A helical surface that mixes aliphatic side chains with acidic and basic ones poses a double problem: a partner has to cover the hydrocarbon without stripping nearby charges of water and giving them nothing in return. The RteC protein presented such a surface to a 71-residue minibinder.

The target sequence, possibly a single domain of the protein, was: MANKRVLKRTINYICSELFSECIAASLYNGHHVNRDNMDALLSSIIVIHSNYIRRVSHVEPGMKSKVYFKSLIKDFNQQIDEVIDQINNLA

The binder started as: MLRKVRVRVKRKFLELYVDRAIEKADEVGDEDDITDAEWEEIDVEAQEDIKEAVAAYAAKLEAEYLEELNQ

Backbone model:
């Protein structure tokens, strides 16, 4: 219980910061950002957030908790790296 | 810009938190036997690990700068 709560809180924080960063990057760059690309990126952040919150709550049957959460966090961090790269490319 | 740094720090926190949880589970024999107080200690210790990592990185950059001055 406490483990899942800390993980969810941290995932919420990360996704919220990236959502705000996407908006800030659009405003800071000083020229038009393609609205469709921005909407797609924001939607991706929402999907990632929902996906990983759900997966923290539902441990895969037959898998050791240590293996499950280690892999989950590694995968999450890889997807967050991709989002950061996409935010940098909005300009 | 600082927001992206904060995100990277929090990602590292997740890795360290999970690693310390694994160590505690091995110590007590089962993750389910970890008490609420022990979970709080893991949280605090992972936050201290982050502070140590940031301090170590800063010291590394300072040493590299001083090395360049000796050229």

All structures and effects described here were predicted by computation, and none was checked by experiment. Each candidate was made from, and compared with, the working design, meaning the best sequence up to that point.

The substitution I22V left computed binding essentially unchanged. Ile22, in the binder's first helix, rested against target Lys66, and valine kept that contact despite being one carbon smaller. The starting sequence remained the working design.

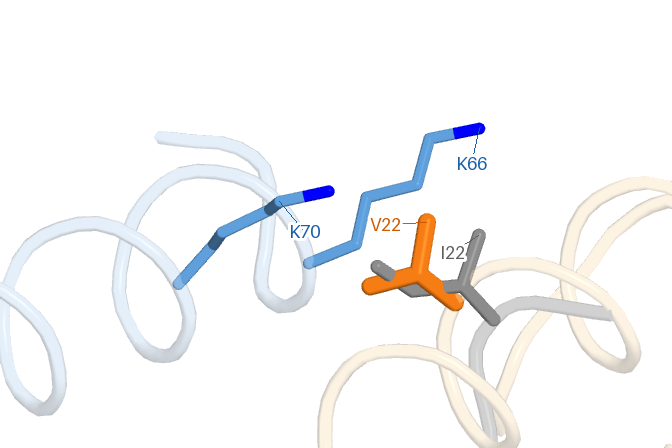
I22V is shown with the old side chain in gray, the new one in orange, and target Lys66 and Lys70 in blue. Dashes in these pictures mark polar contacts in a single prediction; the text goes by what most predictions agree on, which may be fewer bonds.

With L14V+E15D+Y17H, computed binding went down. Along the first helix, Leu14 had nestled among target Leu7, Thr10, Ile73 and Phe76, Glu15 had hydrogen-bonded to target Asn77, and Tyr17 had covered target Asn3, Val6 and Leu7. All three replacements were smaller and may have fallen short of these partners, but the candidate could not be placed reliably, and no single substitution could be blamed.

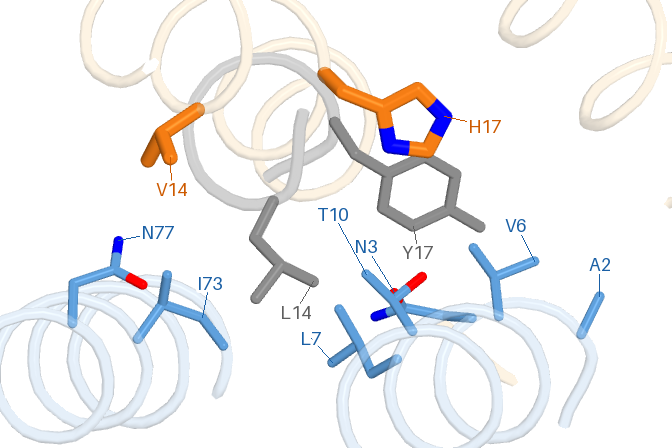
L14V and Y17H are laid onto the working design's pose near target Asn3, Val6, Leu7, Thr10 and Ile73.

Y17I alone was predicted to diminish binding. No dependable structure emerged, though a branched isoleucine plausibly made a poor replacement for a flat ring spread over target Asn3, Val6 and Leu7.

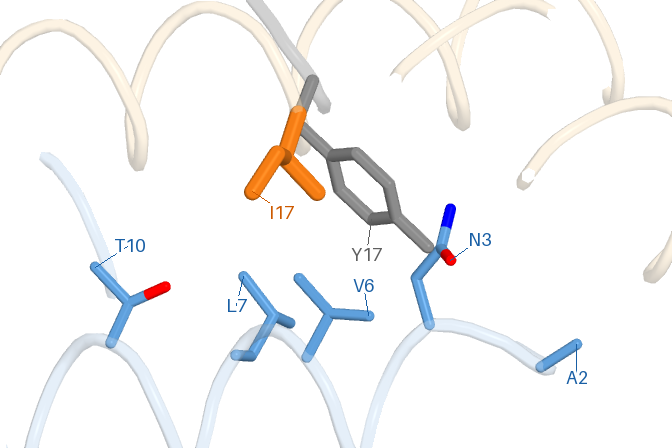
Y17I appears with target Asn3, Val6 and Leu7.

For L14I+Y17M+I22W, the modelled interface held about level. Ile14 retained leucine's partners, Met17 made no lasting contact, and Trp22 reached beyond target Lys66 to Met1 and Ser65. The indole's added surface may have offset the missing tyrosine ring. None of these substitutions was kept.

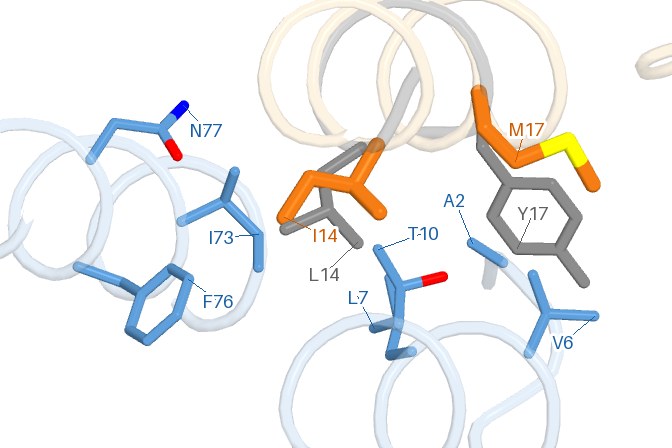
L14I and Y17M appear with target Val6, Leu7, Thr10, Ile73 and Phe76.

L14K+E15M+E31K was predicted to destabilize the complex, and its binding geometry was uncertain. Lysine at binder position 14 would have brought a charge into largely nonpolar surroundings. That was a plausible cost, but the candidate also gave up Glu15, which had bonded to target Asn77, and the loop residue Glu31, which had bonded to target Asn3 and Ser65.

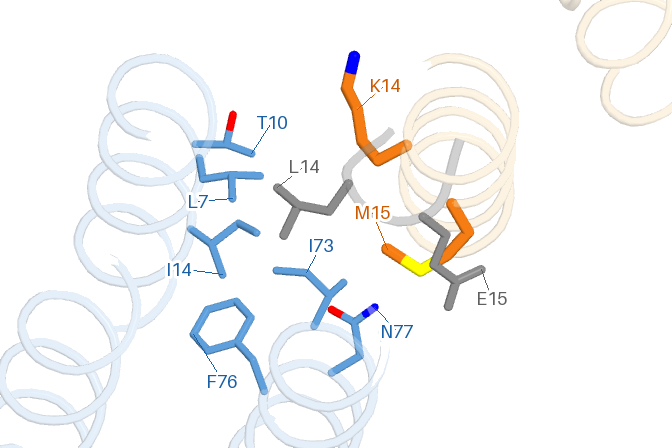
L14K and E15M are superimposed on the working design's pose beside target Leu7, Ile73, Phe76 and Asn77.

With R11M, computed binding went up sharply. Arg11, in the first helix, had lain against target Asn77 and Ile80 while forming a salt bridge with Asp81. Methionine preserved the packing, its backbone hydrogen-bonded to Asn77, and binder Arg8 took over the bridge to Asp81. A flexible, uncharged chain probably covered Ile80 at a lower cost in desolvation, while a neighbor satisfied the carboxylate. This candidate became the working design.

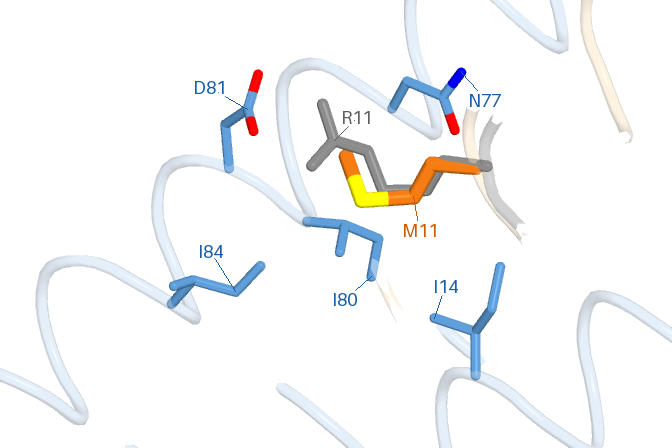
R11M appears with target Asn77, Ile80 and Asp81.

K4L+K10F+M11Q made no appreciable difference to computed binding and was not retained. Near the start of the first helix, Leu4 exchanged lysine's polar bonds to target Glu21 and Asn88 for contact with Ile84. Phe10 met target Thr10, Tyr13 and Ile14, as lysine had, and Gln11 added hydrogen bonds to target Asp81 and the Asn77 backbone. Gains and losses may have cancelled.

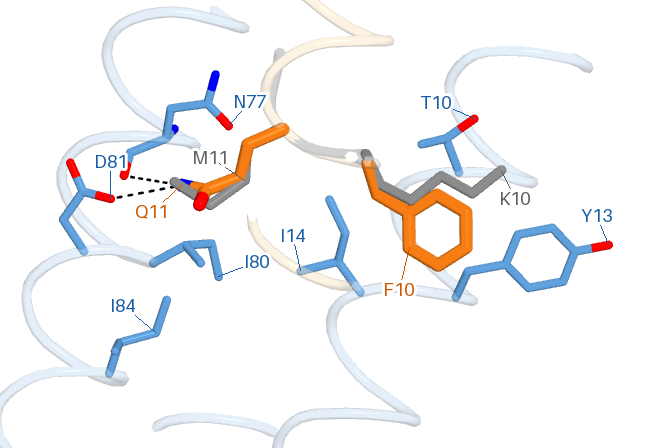
M11Q and K10F appear with target Tyr13, Ile14, Asn77, Ile80 and Asp81.

The modelled interface improved greatly with L14V+A21V, and both substitutions were carried forward. Val14 kept target Thr10 and Ile73 but no longer reached Leu7 or Phe76. Farther along the helix, Val21 met target Ala2, where alanine had made no persistent contact. Binder Tyr17 gained a hydrogen bond to the backbone of target Asn3, and Asp43, in the binder's second helix, also bonded to Asn3. A better hold on the target's amino terminus was the likely benefit, although neither substitution was examined alone.

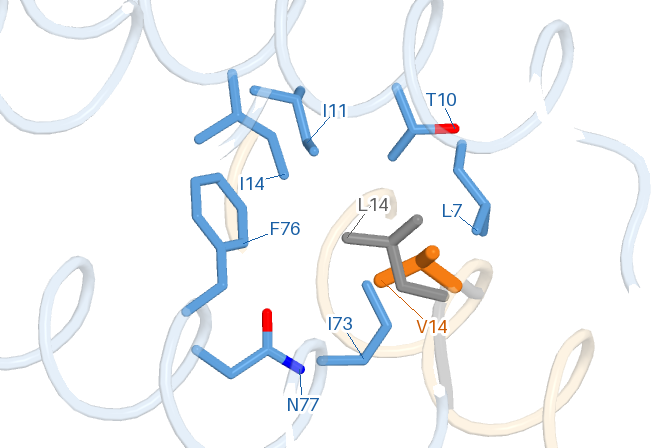
L14V appears with target Leu7, Thr10, Ile73 and Phe76.

F13L+E15T+Y17V sent computed binding steeply down. Binder Phe13 and Tyr17 had both leaned on target Val6, whereas Glu15 had only grazed target Ile73 and Asn77. Removing both rings, along with tyrosine's hydrogen-bonding hydroxyl, offered a reasonable explanation, but there was no trustworthy structure to support it.

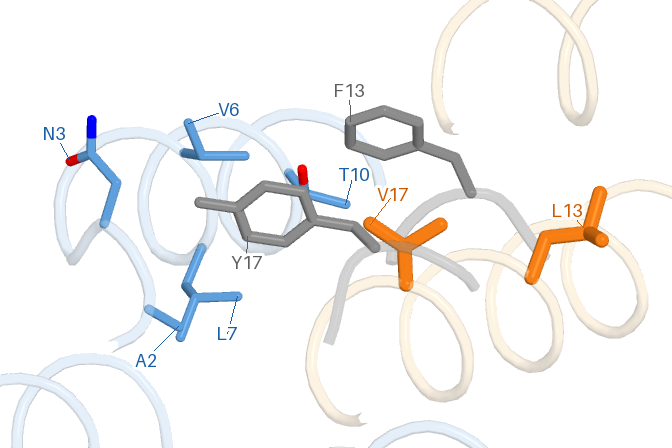
Y17V and F13L are laid onto the working design's pose near target Asn3, Val6 and Leu7.

E15M+V21L+D43E was predicted to destabilize the complex severely. Met15 found target Ile73 and Lys74, Leu21 shifted from target Ala2 to Asn3, and Glu43 left Asn3 for Ala2 and a salt bridge with target Arg5. Binder Tyr17 lost its hydrogen bond as well. The longer side chains at 21 and 43 may have disturbed a close fit that the new contacts could not replace.

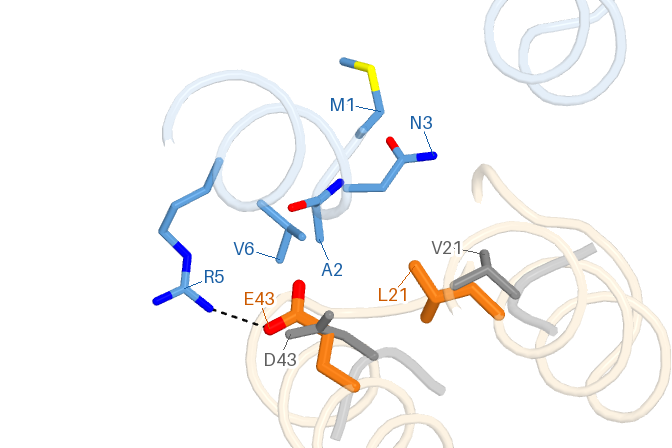
D43E and V21L appear with target Ala2, Asn3 and Arg5.

With V14N+D43N+Q47Y, computed binding went far down, and no reliable arrangement was found. Asn14 would have set a polar amide against target Ile73, while Asn43 removed the charge from a partner of target Asn3. Tyr47 added bulk in the second helix, where glutamine had merely brushed target Val6. Their separate costs remained unknown.

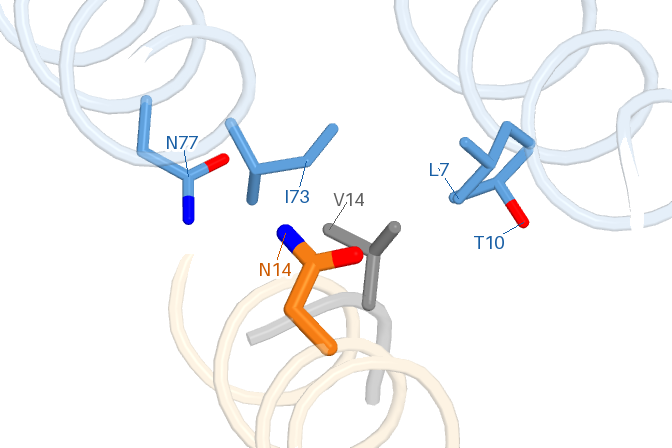
V14N is superimposed on the working design's pose beside target Leu7, Thr10, Ile73 and Asn77.

The modelled interface deteriorated markedly with K4L+M11Q. Leu4 again traded target Asn88 for Ile84, and Gln11 added hydrogen bonds to target Asn77 and Asp81. Some distance away, however, binder Tyr17 lost its bond to Asn3 and its contact with Leu7, and Val21 parted from target Ala2. An amide's new bonds may do little more than repay those it had with water, but the local contacts did not explain so large a loss.

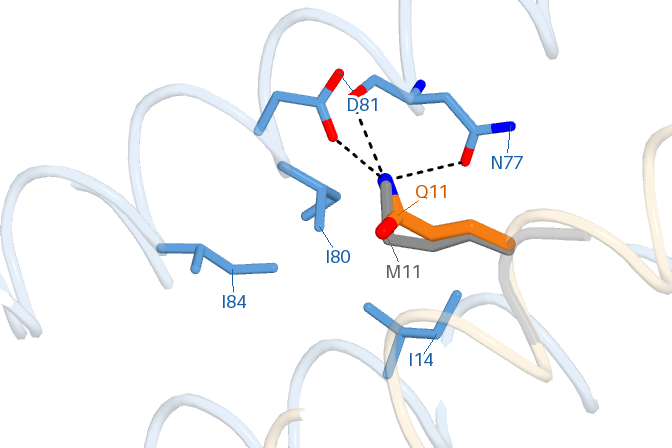
M11Q appears with target Asn77, Ile80 and Asp81.

R6K+V18S was predicted to diminish binding. In the first helix, Lys6 kept arginine's charge but not its salt bridge to target Glu17, and Ser18 only skimmed target Lys70 and Ile73, against which valine had packed. The hydrogen bonds from binder Tyr17 and Asp43 to target Asn3 also disappeared. Either substitution could have been responsible.

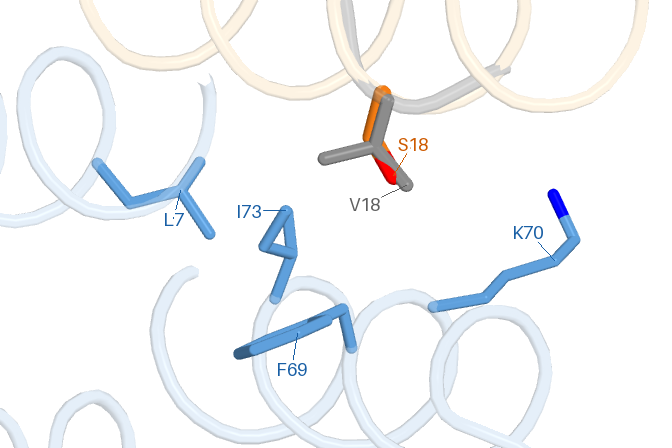
V18S appears with target Phe69, Lys70 and Ile73.

For M11Q+D26G+D43Y, computed binding went down heavily. Gln11 bonded to target Asp81 as before, but Gly26 forfeited a salt bridge to target Lys66 and may have loosened the first helix. Tyr43 turned from target Asn3 to Val6 and Arg9, while binder Tyr17 lost its bond to Asn3 and Val21 its contact with Ala2.

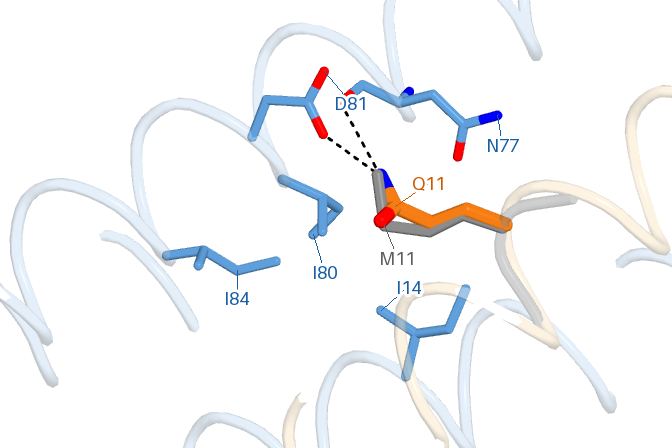
M11Q is shown among target Ile14, Asn77, Ile80, Asp81 and Ile84.

K4L+K10H+M11Q was predicted to destabilize the complex substantially. His10 kept lysine's contacts with target Tyr13 and Ile14, and Leu4 and Gln11 behaved as before, while the links from binder Tyr17 to Asn3 and from Val21 to Ala2 again gave way. Gln11 had now accompanied several large losses, yet it had been tolerated alongside Phe10 in an earlier background, so any penalty apparently depended on context.

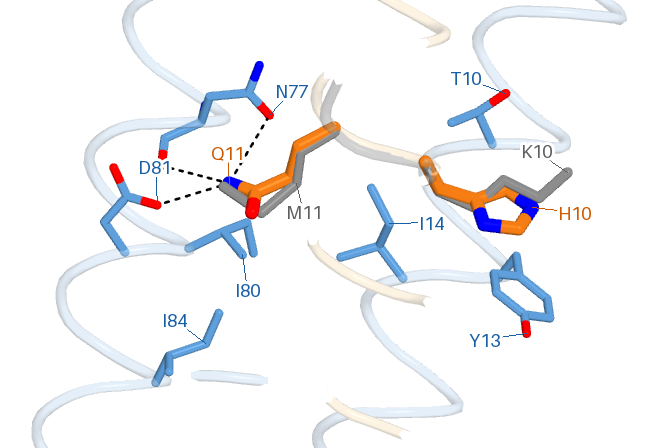
M11Q and K10H appear with target Tyr13, Ile14, Asn77 and Asp81.

M1S+K4L+V14L was predicted to boost binding and became the working design. At the binder's tip, Ser1 hydrogen-bonded to target Glu21, which methionine had scarcely reached. Leu4 lay against target Glu21 and Ile84, and Leu14 recovered target Leu7 and Phe76. Fuller nonpolar packing and the new bond together seemed to outweigh the loss of the salt bridge from binder Arg6 to target Glu17. The result also suggested that Val14 had not driven the earlier gain, nor Leu4 alone the earlier losses.

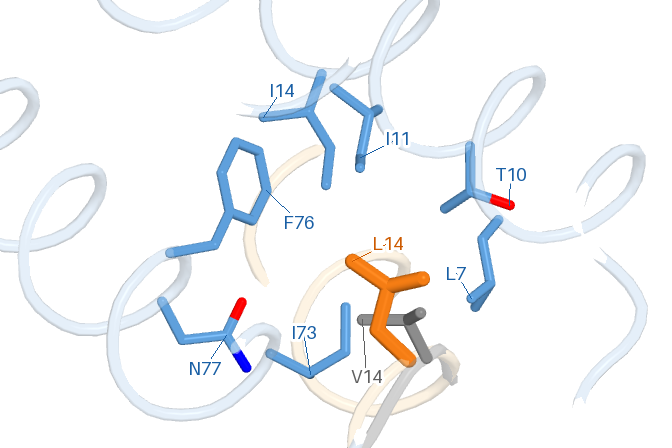
V14L appears with target Leu7, Thr10, Ile73 and Phe76.

With R8W+V21L, the modelled interface deteriorated sharply. Arg8 had paired with target Asp81 and rested on Ile84, whereas tryptophan found no stable partner. Leu21 left target Ala2 for a glancing contact with Phe69, and binder Tyr17 and Asp43 lost their bonds to Asn3. Both the missing charge pair and the added bulk at 21 may have contributed.

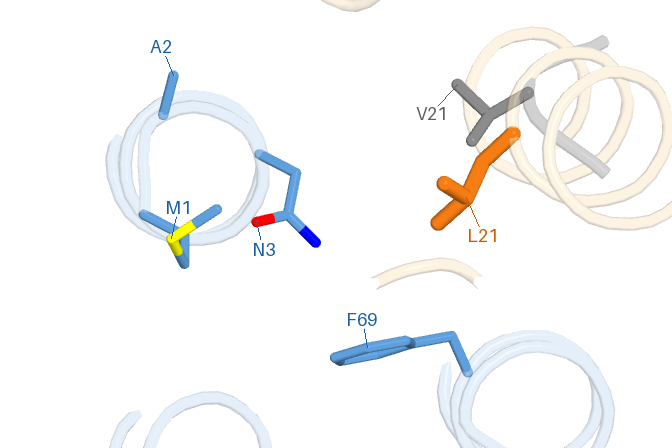
V21L appears with target Met1, Ala2, Asn3 and Phe69.

The best design overall carried M1S+K4L+R11M+A21V relative to the start. Its computed binding was far higher, and its interface was predicted with confidence.

Its sequence was: SLRLVRVRVKMKFLELYVDRVIEKADEVGDEDDITDAEWEEIDVEAQEDIKEAVAAYAAKLEAEYLEELNQ

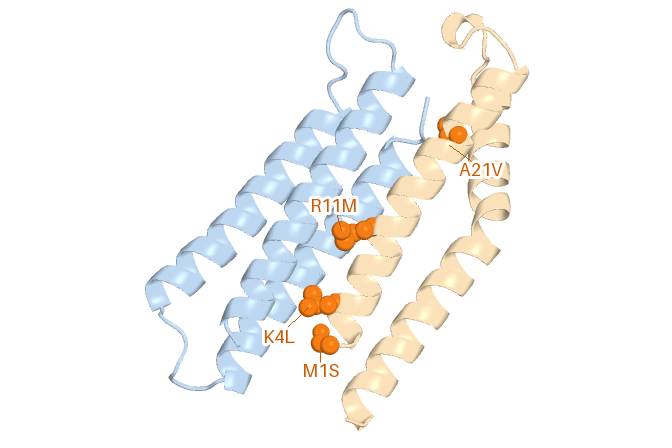
The final complex is shown with the target in pale blue, the binder in pale orange, and the side chains that differ from the start as orange spheres.

The predictions favored a binder whose first helix presented a nonpolar stripe: Leu4 on target Ile84, Val7 on Leu18, Met11 on Ile80, Leu14 among Leu7, Ile73 and Phe76, and Val18 on Phe69 and Ile73. Methionine over arginine at 11 was the only gain traced to a single substitution. Position 14 accommodated leucine, isoleucine or valine, depending on the accompanying changes. Around the stripe, the favored design paired binder Arg3 with target Glu17 and Glu21, Ser1 with Glu21, Arg8 with Asp81, Asp19 with Lys70, and Asp26 with Lys66.

At the target's amino terminus, the predictions favored a compact binder Val21 against Ala2, with Tyr17 and Asp43 hydrogen-bonded to Asn3. They disfavored isoleucine at binder position 17 and, on the weaker evidence of combined substitutions, polar residues at 14 or 18, leucine at 21, glutamine at 11 in most settings, and replacement of Arg8 or Asp43. Once the hold on the amino terminus had formed, every candidate modelled with Tyr17 released from the Asn3 backbone had lower computed binding, whatever contacts it gained elsewhere.